The target is an HTH arsR-type domain-containing protein from Micrococcales, or possibly one domain of it.

Target sequence: MLREAFESTRDLFVAFGDRHRQDIVLVLADGADLTVREVAERIGLSRPATSHHLRILREAGLLGERREGRRTYYHPTFGAAFDLLTGLLRAVEETQGRPE

Starting binder: MSKIFEFLDRMIEALEEKSKEKLKKLREEIFDEIDEVEEEIEEVEDEEEKDELELFLEDLIVTSVLPAIAIIAYIKGIGISPDEMLEHFKKNQ

Co-folded model of the target and the binder:
Amino acid sequence: MLREAFESTRDLFVAFGDRHRQDIVLVLADGADLTVREVAERIGLSRPATSHHLRILREAGLLGERREGRRTYYHPTFGAAFDLLTGLLRAVEETQGRPE
Amino acid sequence: MSKIFEFLDRMIEALEEKSKEKLKKLREEIFDEIDEVEEEIEEVEDEEEKDELELFLEDLIVTSVLPAIAIIAYIKGIGISPDEMLEHFKKNQ
């Protein structure tokens, strides 16, 4: 169980353990689907930096994308990915940093 | 490492109060600590001290995810509720 949770959520953990990527997911969770431009404006980053973060989040399964015409919109994909992330966080806390 | 437990205690308090504002502030303070530790790692010469700081940094990064998830759970109901997170942390203390 611990090993399985760690293996299946490592990419999520790496992707979500970043201030800007957390900001992006929080912005998308609180609103409508957004384009790269709209995300960049909301979090205060350049479009290239924002696009880089969005790609990482999408590859980790934390975001999905859809195209409407020439625009790409991003939306959160939270369900099972966050269940796995929560399981990993519990397992990591049980093995890290506890004082005896 | 007592700093990690202080953050976890504040996480429990914020969840008990159902306070998104306290979760946001906690997340900000954890990232402030991360910035300070990253800066310290670049200045430390002793390899053992550097290794200890890098382990602490990893713990801080893991800890930063918890308030972020709780905030999202308040917003979206993402398959884990704040009450489930609270029970999780109470069991592990």

All structures and binding effects here come from computation, not from measurement.

Given p.Phe5Asn, p.Arg27Glu, p.Ile61Met and p.Asn92Gln, the model would expect greatly diminished binding. It cannot place this mutant reliably on the target. In the starting design, the binder's Arg27 hydrogen-bonds to the target's Gln22, lies against Leu26 and forms a salt bridge with Asp23. Glutamate would turn that attraction into repulsion, a plausible cause, though the other edits may contribute.

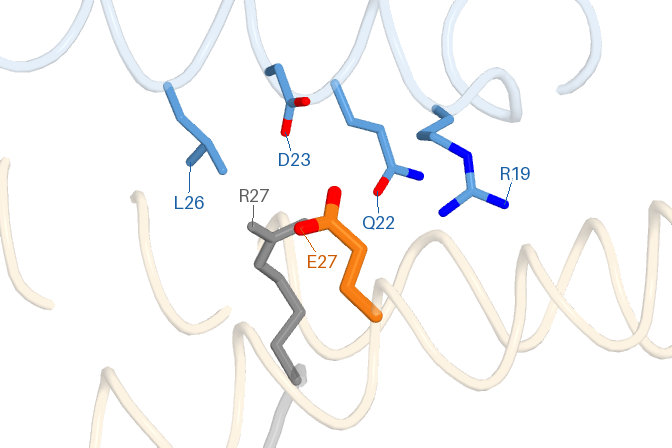
The p.Arg27Glu edit near the target's Gln22, Asp23 and Leu26, with the old side chain gray, the new one orange and target residues blue. In every panel, a dashed line is a polar contact in that particular model; a bond that most other predictions lack is treated as absent in the text.

If the binder undergoes p.Arg27Glu, p.Ile69Lys, p.Lys76Arg and p.Ile78Gly, its complex is predicted to form far less readily. Again, no dependable arrangement emerges. Besides the same charge reversal, lysine brings a charge to where the binder's Ile69 met the target's oily Phe82 and Leu85. Glycine also removes the side chain that covered the target's Phe78 and Phe82.

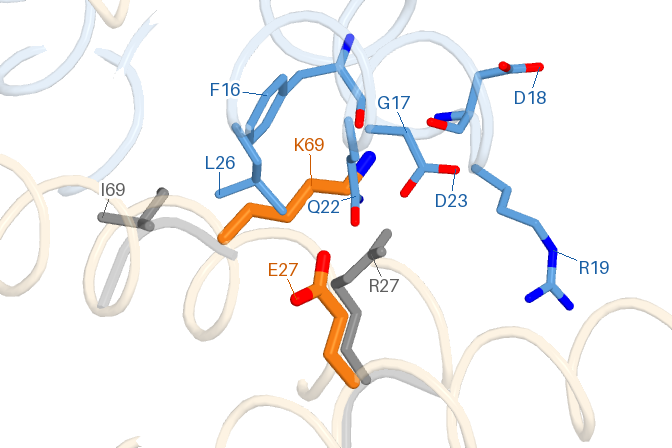
The p.Arg27Glu and p.Ile69Lys edits laid onto the earlier pose, with the target's Phe16, Gln22, Asp23 and Leu26.

Together, p.Arg27Met, p.Lys76Glu, p.Ile78Val and p.Ile80Tyr appear to impair predicted binding severely. The docking is too uncertain to read. Methionine keeps much of arginine's reach but cannot pair with the target's Asp23. Glutamate replaces a lysine that hydrogen-bonded to the backbone of the target's Ala29, so either loss could matter.

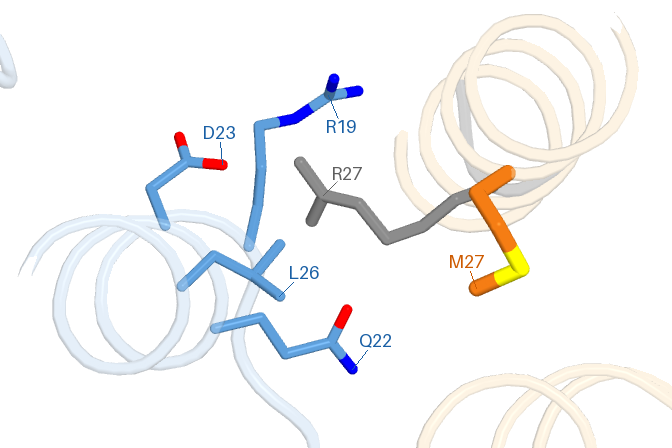
The p.Arg27Met edit laid onto the earlier pose, with the target's Gln22, Asp23 and Leu26.

The modelled complex bearing p.Phe5Ile, p.Val65Phe, p.Ala68Ser and p.Ile69Met is likely looser than with the best design so far, still the starting binder. The binder's Phe65 and Met69 spread further across the target's hydrophobic face, both reaching Leu89, and Ser68 hydrogen-bonds to the target's Gln22. Binder position 5 lets go of the target's Arg98. The mostly richer contacts do not explain the decline.

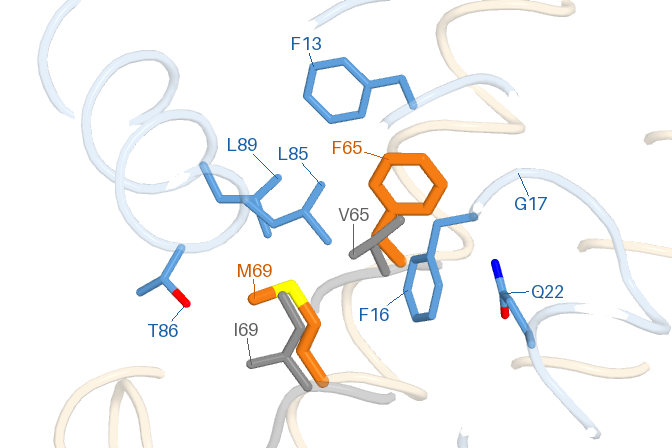
The p.Val65Phe and p.Ile69Met edits among the target's Phe13, Phe16, Leu85 and Leu89.

With p.Arg27Val, p.Asp59Ala, p.Leu66Phe and p.Ile69Val, the model would expect much weaker binding. It finds no convincing fit. Valine offers none of Arg27's polar chemistry. On the binder's third helix, a ring replaces the leucine touching the target's Leu89, while a shorter side chain faces Phe82 and Leu85, possibly spoiling the match between the surfaces.

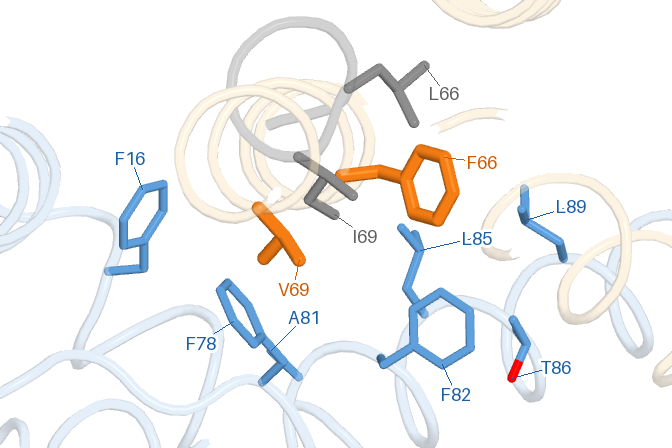
The p.Ile69Val and p.Leu66Phe edits near the target's Phe82, Leu85 and Leu89.

If the binder takes on p.Ala68Ser, p.Ile71Tyr, p.Ile75Trp and p.Asn92Tyr, the complex is expected to form less readily. The binder's Tyr71 still meets the target's Leu26, and Tyr92 gains a hydrogen bond to the backbone of the target's Leu89. But Trp75 gives up isoleucine's hold on the target's Ala29 and Asp30, and the binder's Lys76 trades its backbone bond to Ala29 for a salt bridge with Asp30. Tryptophan may be too bulky for this edge.

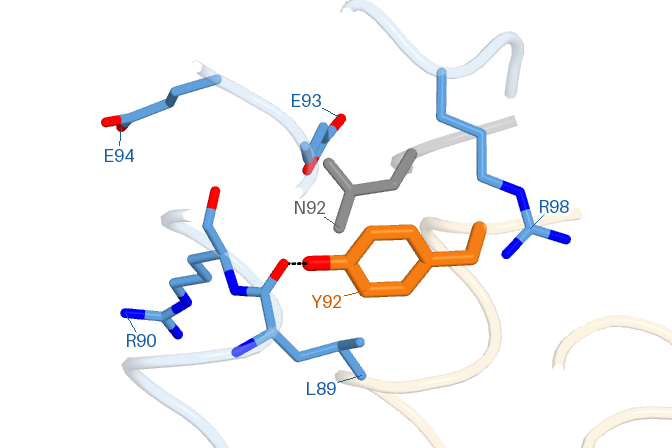
The p.Asn92Tyr edit beside the target's Leu89, Arg90 and Glu93.

The combination of p.Phe5Met, p.Phe31Gln, p.Asp35Glu and p.Asp59Lys appears to have little effect on predicted binding. The binder's Phe31 lay across the target's Asp18, Arg19 and Gln22. Glutamine stays against Arg19 and hydrogen-bonds to Gln22 and the Gly17 backbone. Those bonds may offset the loss of the ring, of binder Asp35's salt bridge to Arg19, and of Phe5's contact with the target's Arg98. The starting binder stays in place.

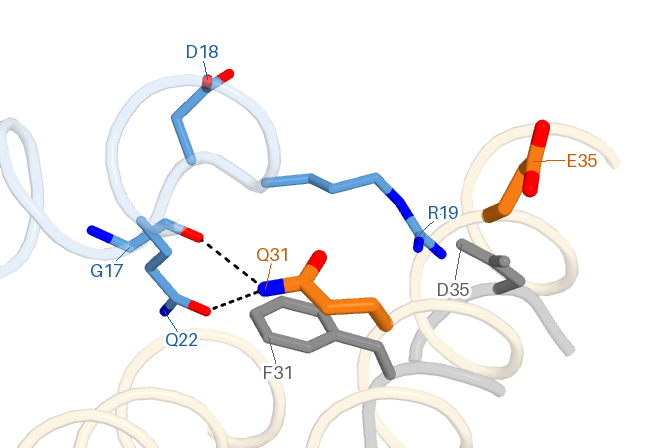
The p.Phe31Gln and p.Asp35Glu edits by the target's Gly17, Arg19 and Gln22.

A binder bearing p.Phe31Glu, p.Ile61Thr, p.Ile71Trp and p.Ile75Leu likely forms a far looser modelled complex. Its position on the target is unresolved. Glutamate would put a negative charge near the target's Asp18, and tryptophan adds considerable bulk over Leu26. The binder's contacts with the target's Gly17, Ala29 and Asp30 are edited too, so no single cause stands out.

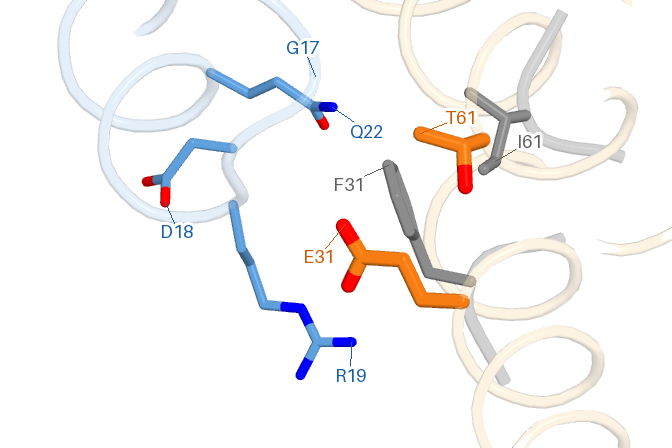
The p.Phe31Glu and p.Ile61Thr edits near the target's Gly17, Asp18 and Arg19.

Given p.Val65Arg, p.Leu66Phe, p.Phe89Met and p.Asn92Arg, the model would expect diminished binding. The binder's Arg65 keeps valine's contacts with the target's Phe13 and Phe16 and bonds to the Phe13 backbone, while Phe66 extends to the target's Val92. However, the binder shifts, and its Asp32, Lys76 and Ile78 lose links to the target's Arg19, Ala29 and Phe78, respectively. Fitting a long, charged side chain against aromatic rings may cost contacts elsewhere.

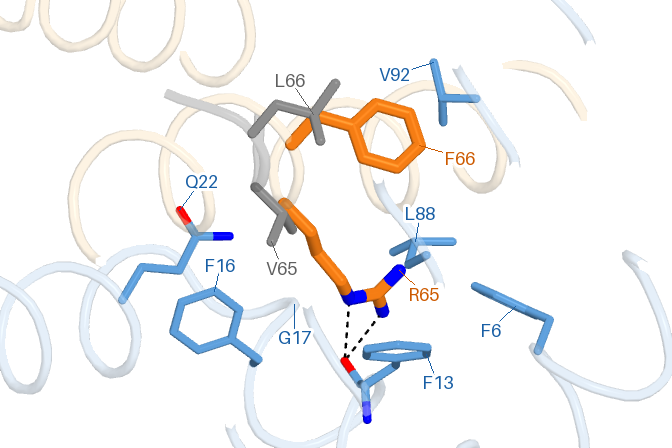
The p.Val65Arg and p.Leu66Phe edits near the target's Phe13, Phe16 and Val92.

After p.Phe5Gln, p.Ile61Arg, p.Val62Phe and p.Ser64Leu, the complex is predicted to form much less readily. No trustworthy binding mode remains. Larger side chains now face the target's Gly17 and Phe13, and leucine cannot make the hydrogen bond from the binder's Ser64 to the target's Gln22. Glycine lets a neighbouring helix come very close, so crowding is a reasonable suspicion.

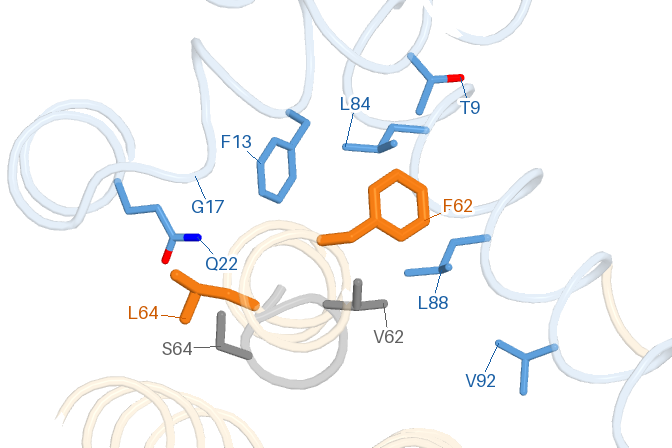
The p.Val62Phe and p.Ser64Leu edits near the target's Phe13, Gly17 and Gln22.

The edits p.Phe31Tyr, p.Asp59Gln, p.Lys76Tyr and p.Ile78Val appear to impair modelled binding greatly. The model cannot settle on a placement. Tyrosine adds only a hydroxyl at binder position 31, but at 76 it replaces a flexible lysine with a rigid ring beside the target's Ala29 and Phe78. Valine shortens the neighbouring contact with the target's Phe78 and Phe82, so this corner may be sensitive to shape.

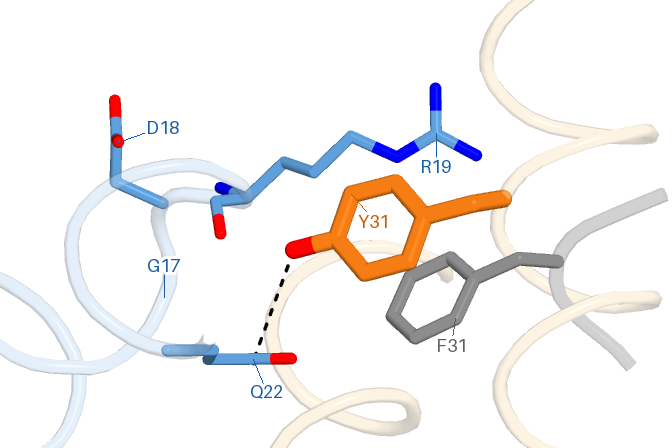
The p.Phe31Tyr edit beside the target's Asp18, Arg19 and Gln22.

The complex carrying p.Arg27Gly, p.Phe31His, p.Val65Ile and p.Ile71Val is likely much looser in the model than with the best design so far. Its geometry is too doubtful to give contacts. Glycine erases Arg27's side chain and tends to destabilize helices, while valine trims the binder's other contact with the target's Leu26. Such losses could mask whatever isoleucine does beside the target's Phe13 and Phe16.

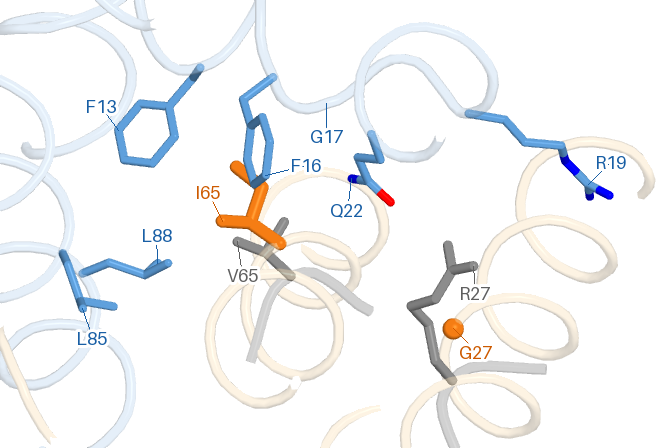
The p.Val65Ile and p.Arg27Gly edits with the target's Phe13, Phe16 and Gln22.

With p.Asp32Glu, p.Ala68Leu, p.Ile80Glu and p.Phe89Val, the model would expect weaker binding. The binder's Leu68 keeps alanine's contacts with the target's Phe16 and Gln22 and adds Leu26. Yet the binder moves: its Arg27 leaves Leu26, its Ile78 leaves the target's Phe78, and Glu32 fails to keep the salt bridge to the target's Arg19. Leucine may act as a wedge where alanine fitted snugly.

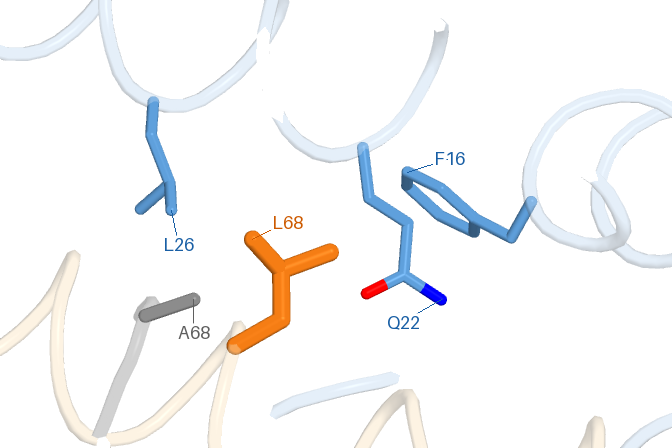
The p.Ala68Leu edit among the target's Phe16, Gln22 and Leu26.

If the binder undergoes p.Met1His, p.Val62Ala, p.Thr63Ile and p.Val65Ile, its complex is predicted to form more readily. The binder's Ile65 retains the target's Phe13 and Phe16 and now reaches Gly17, while the smaller Ala62 still touches Phe13. His1 and Ile63 make no lasting target contact, and the binder's Ile78 slips off the target's Phe82. A subtly better hydrophobic fit is plausible, though p.Val65Ile also featured in a much poorer mutant and cannot take the credit alone. All four edits carry forward into the best design so far.

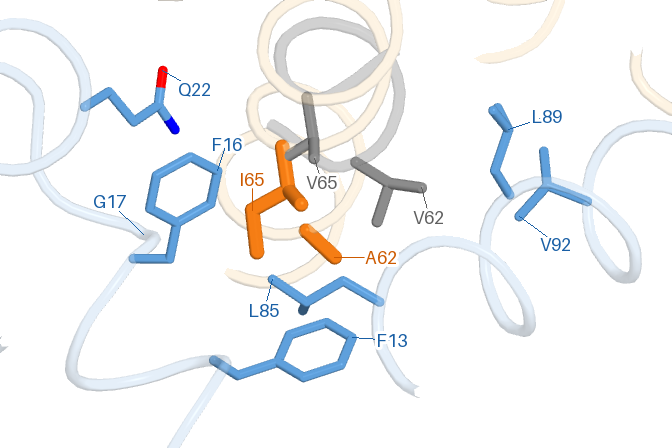
The p.Val65Ile and p.Val62Ala edits against the target's Phe13, Phe16 and Gly17.

Added to that design, p.Phe31Gln, p.Lys50Pro, p.Ile69Lys and p.Lys76Arg appear to impair predicted binding severely. The model has no firm placement for this mutant. Glutamine at binder position 31 was tolerated earlier, which points toward the other edits. Lys69 would bury a charge against the target's Phe82, Leu85 and Thr86, and Pro50 could disturb the binder's third helix even without touching the target.

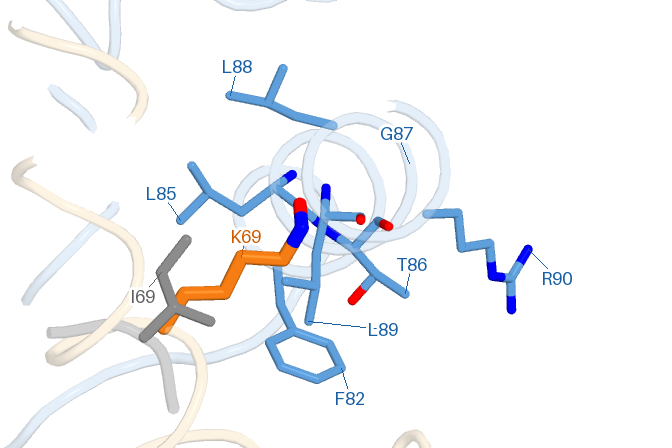
The p.Ile69Lys edit facing the target's Phe82, Leu85 and Thr86.

The modelled complex bearing p.Glu58Leu, p.Ile61Ala, p.Ala73Phe and p.Phe89Leu is likely tighter than with the best design so far. Of the new side chains, only Ala61 steadily touches the target, at Gly17, and Leu89 drops phenylalanine's contact with the target's Asp83. The binder resettles: its Phe31 regains a backbone hydrogen bond with the target's Arg19, its Ile78 returns to Phe82, and its Glu84 pairs with Arg90. Less bulk over Gly17 may permit this, or the other edits may adjust the binder's own fold. All four are kept.

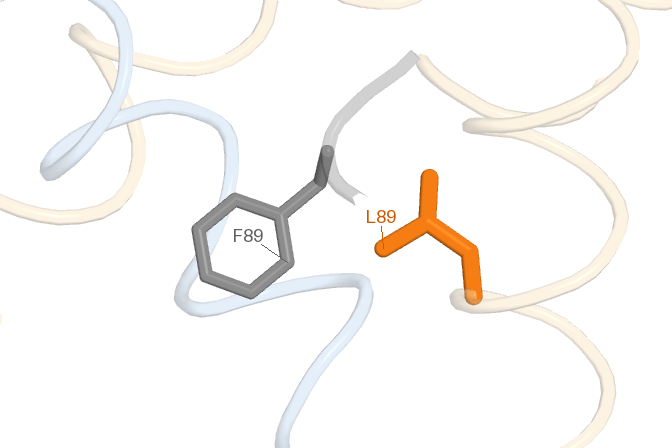
The p.Phe89Leu edit with the old binder laid onto the new pose, and no target residue near enough to draw.

That mutant is the best overall, with a confidently modelled interface and predicted binding far better than at the start. It combines p.Met1His, p.Glu58Leu, p.Ile61Ala, p.Val62Ala, p.Thr63Ile, p.Val65Ile, p.Ala73Phe and p.Phe89Leu.

Final binder: HSKIFEFLDRMIEALEEKSKEKLKKLREEIFDEIDEVEEEIEEVEDEEEKDELELFLLDLAAISILPAIAIIFYIKGIGISPDEMLEHLKKNQ

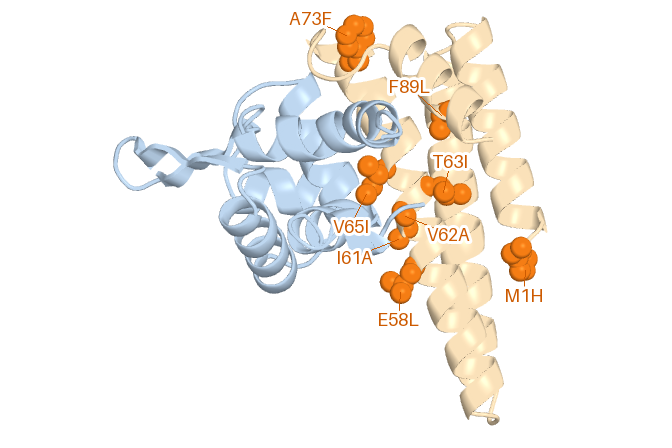
The whole final complex, with the target pale blue, the binder pale orange and side chains that differ from the start as orange spheres.

Since every mutant combines several edits, the lessons for single positions are inferences. The predictions favor a helix of modest hydrophobic side chains along the target's nonpolar face. That means binder Ile65 against the target's Phe13 and Phe16, Leu66 against Leu89, Ile69 by Thr86, Ile71 and Ile72 over Leu26, and Ile75 by Ala29. The binder's Lys76 and Ile78 cover the target's Phe78, with Ile78 also reaching Phe82. Alanine suits binder positions 61, 62 and 68, where space seems limited.

Around that core, the predictions favor matched polar partners. Every mutant that replaces the binder's Arg27, which engages the target's Gln22, Asp23 and Leu26, fares far worse. The binder's Ser64 also bonds to Gln22, and Phe31 rests against the target's Arg19, though glutamine can serve there in some company. Acidic side chains answer the target's arginines: Glu28, Asp32 and Asp35 for Arg19, Asp59 for Arg3, and Glu84 for Arg90.

The predictions argue against charges at binder positions 65 and 69, acids facing the target's Asp18 or Asp23, and extra bulk near its Gly17, Leu26 or Ala29. On this target, they favor a close fit along the whole helix over large side chains that simply touch more.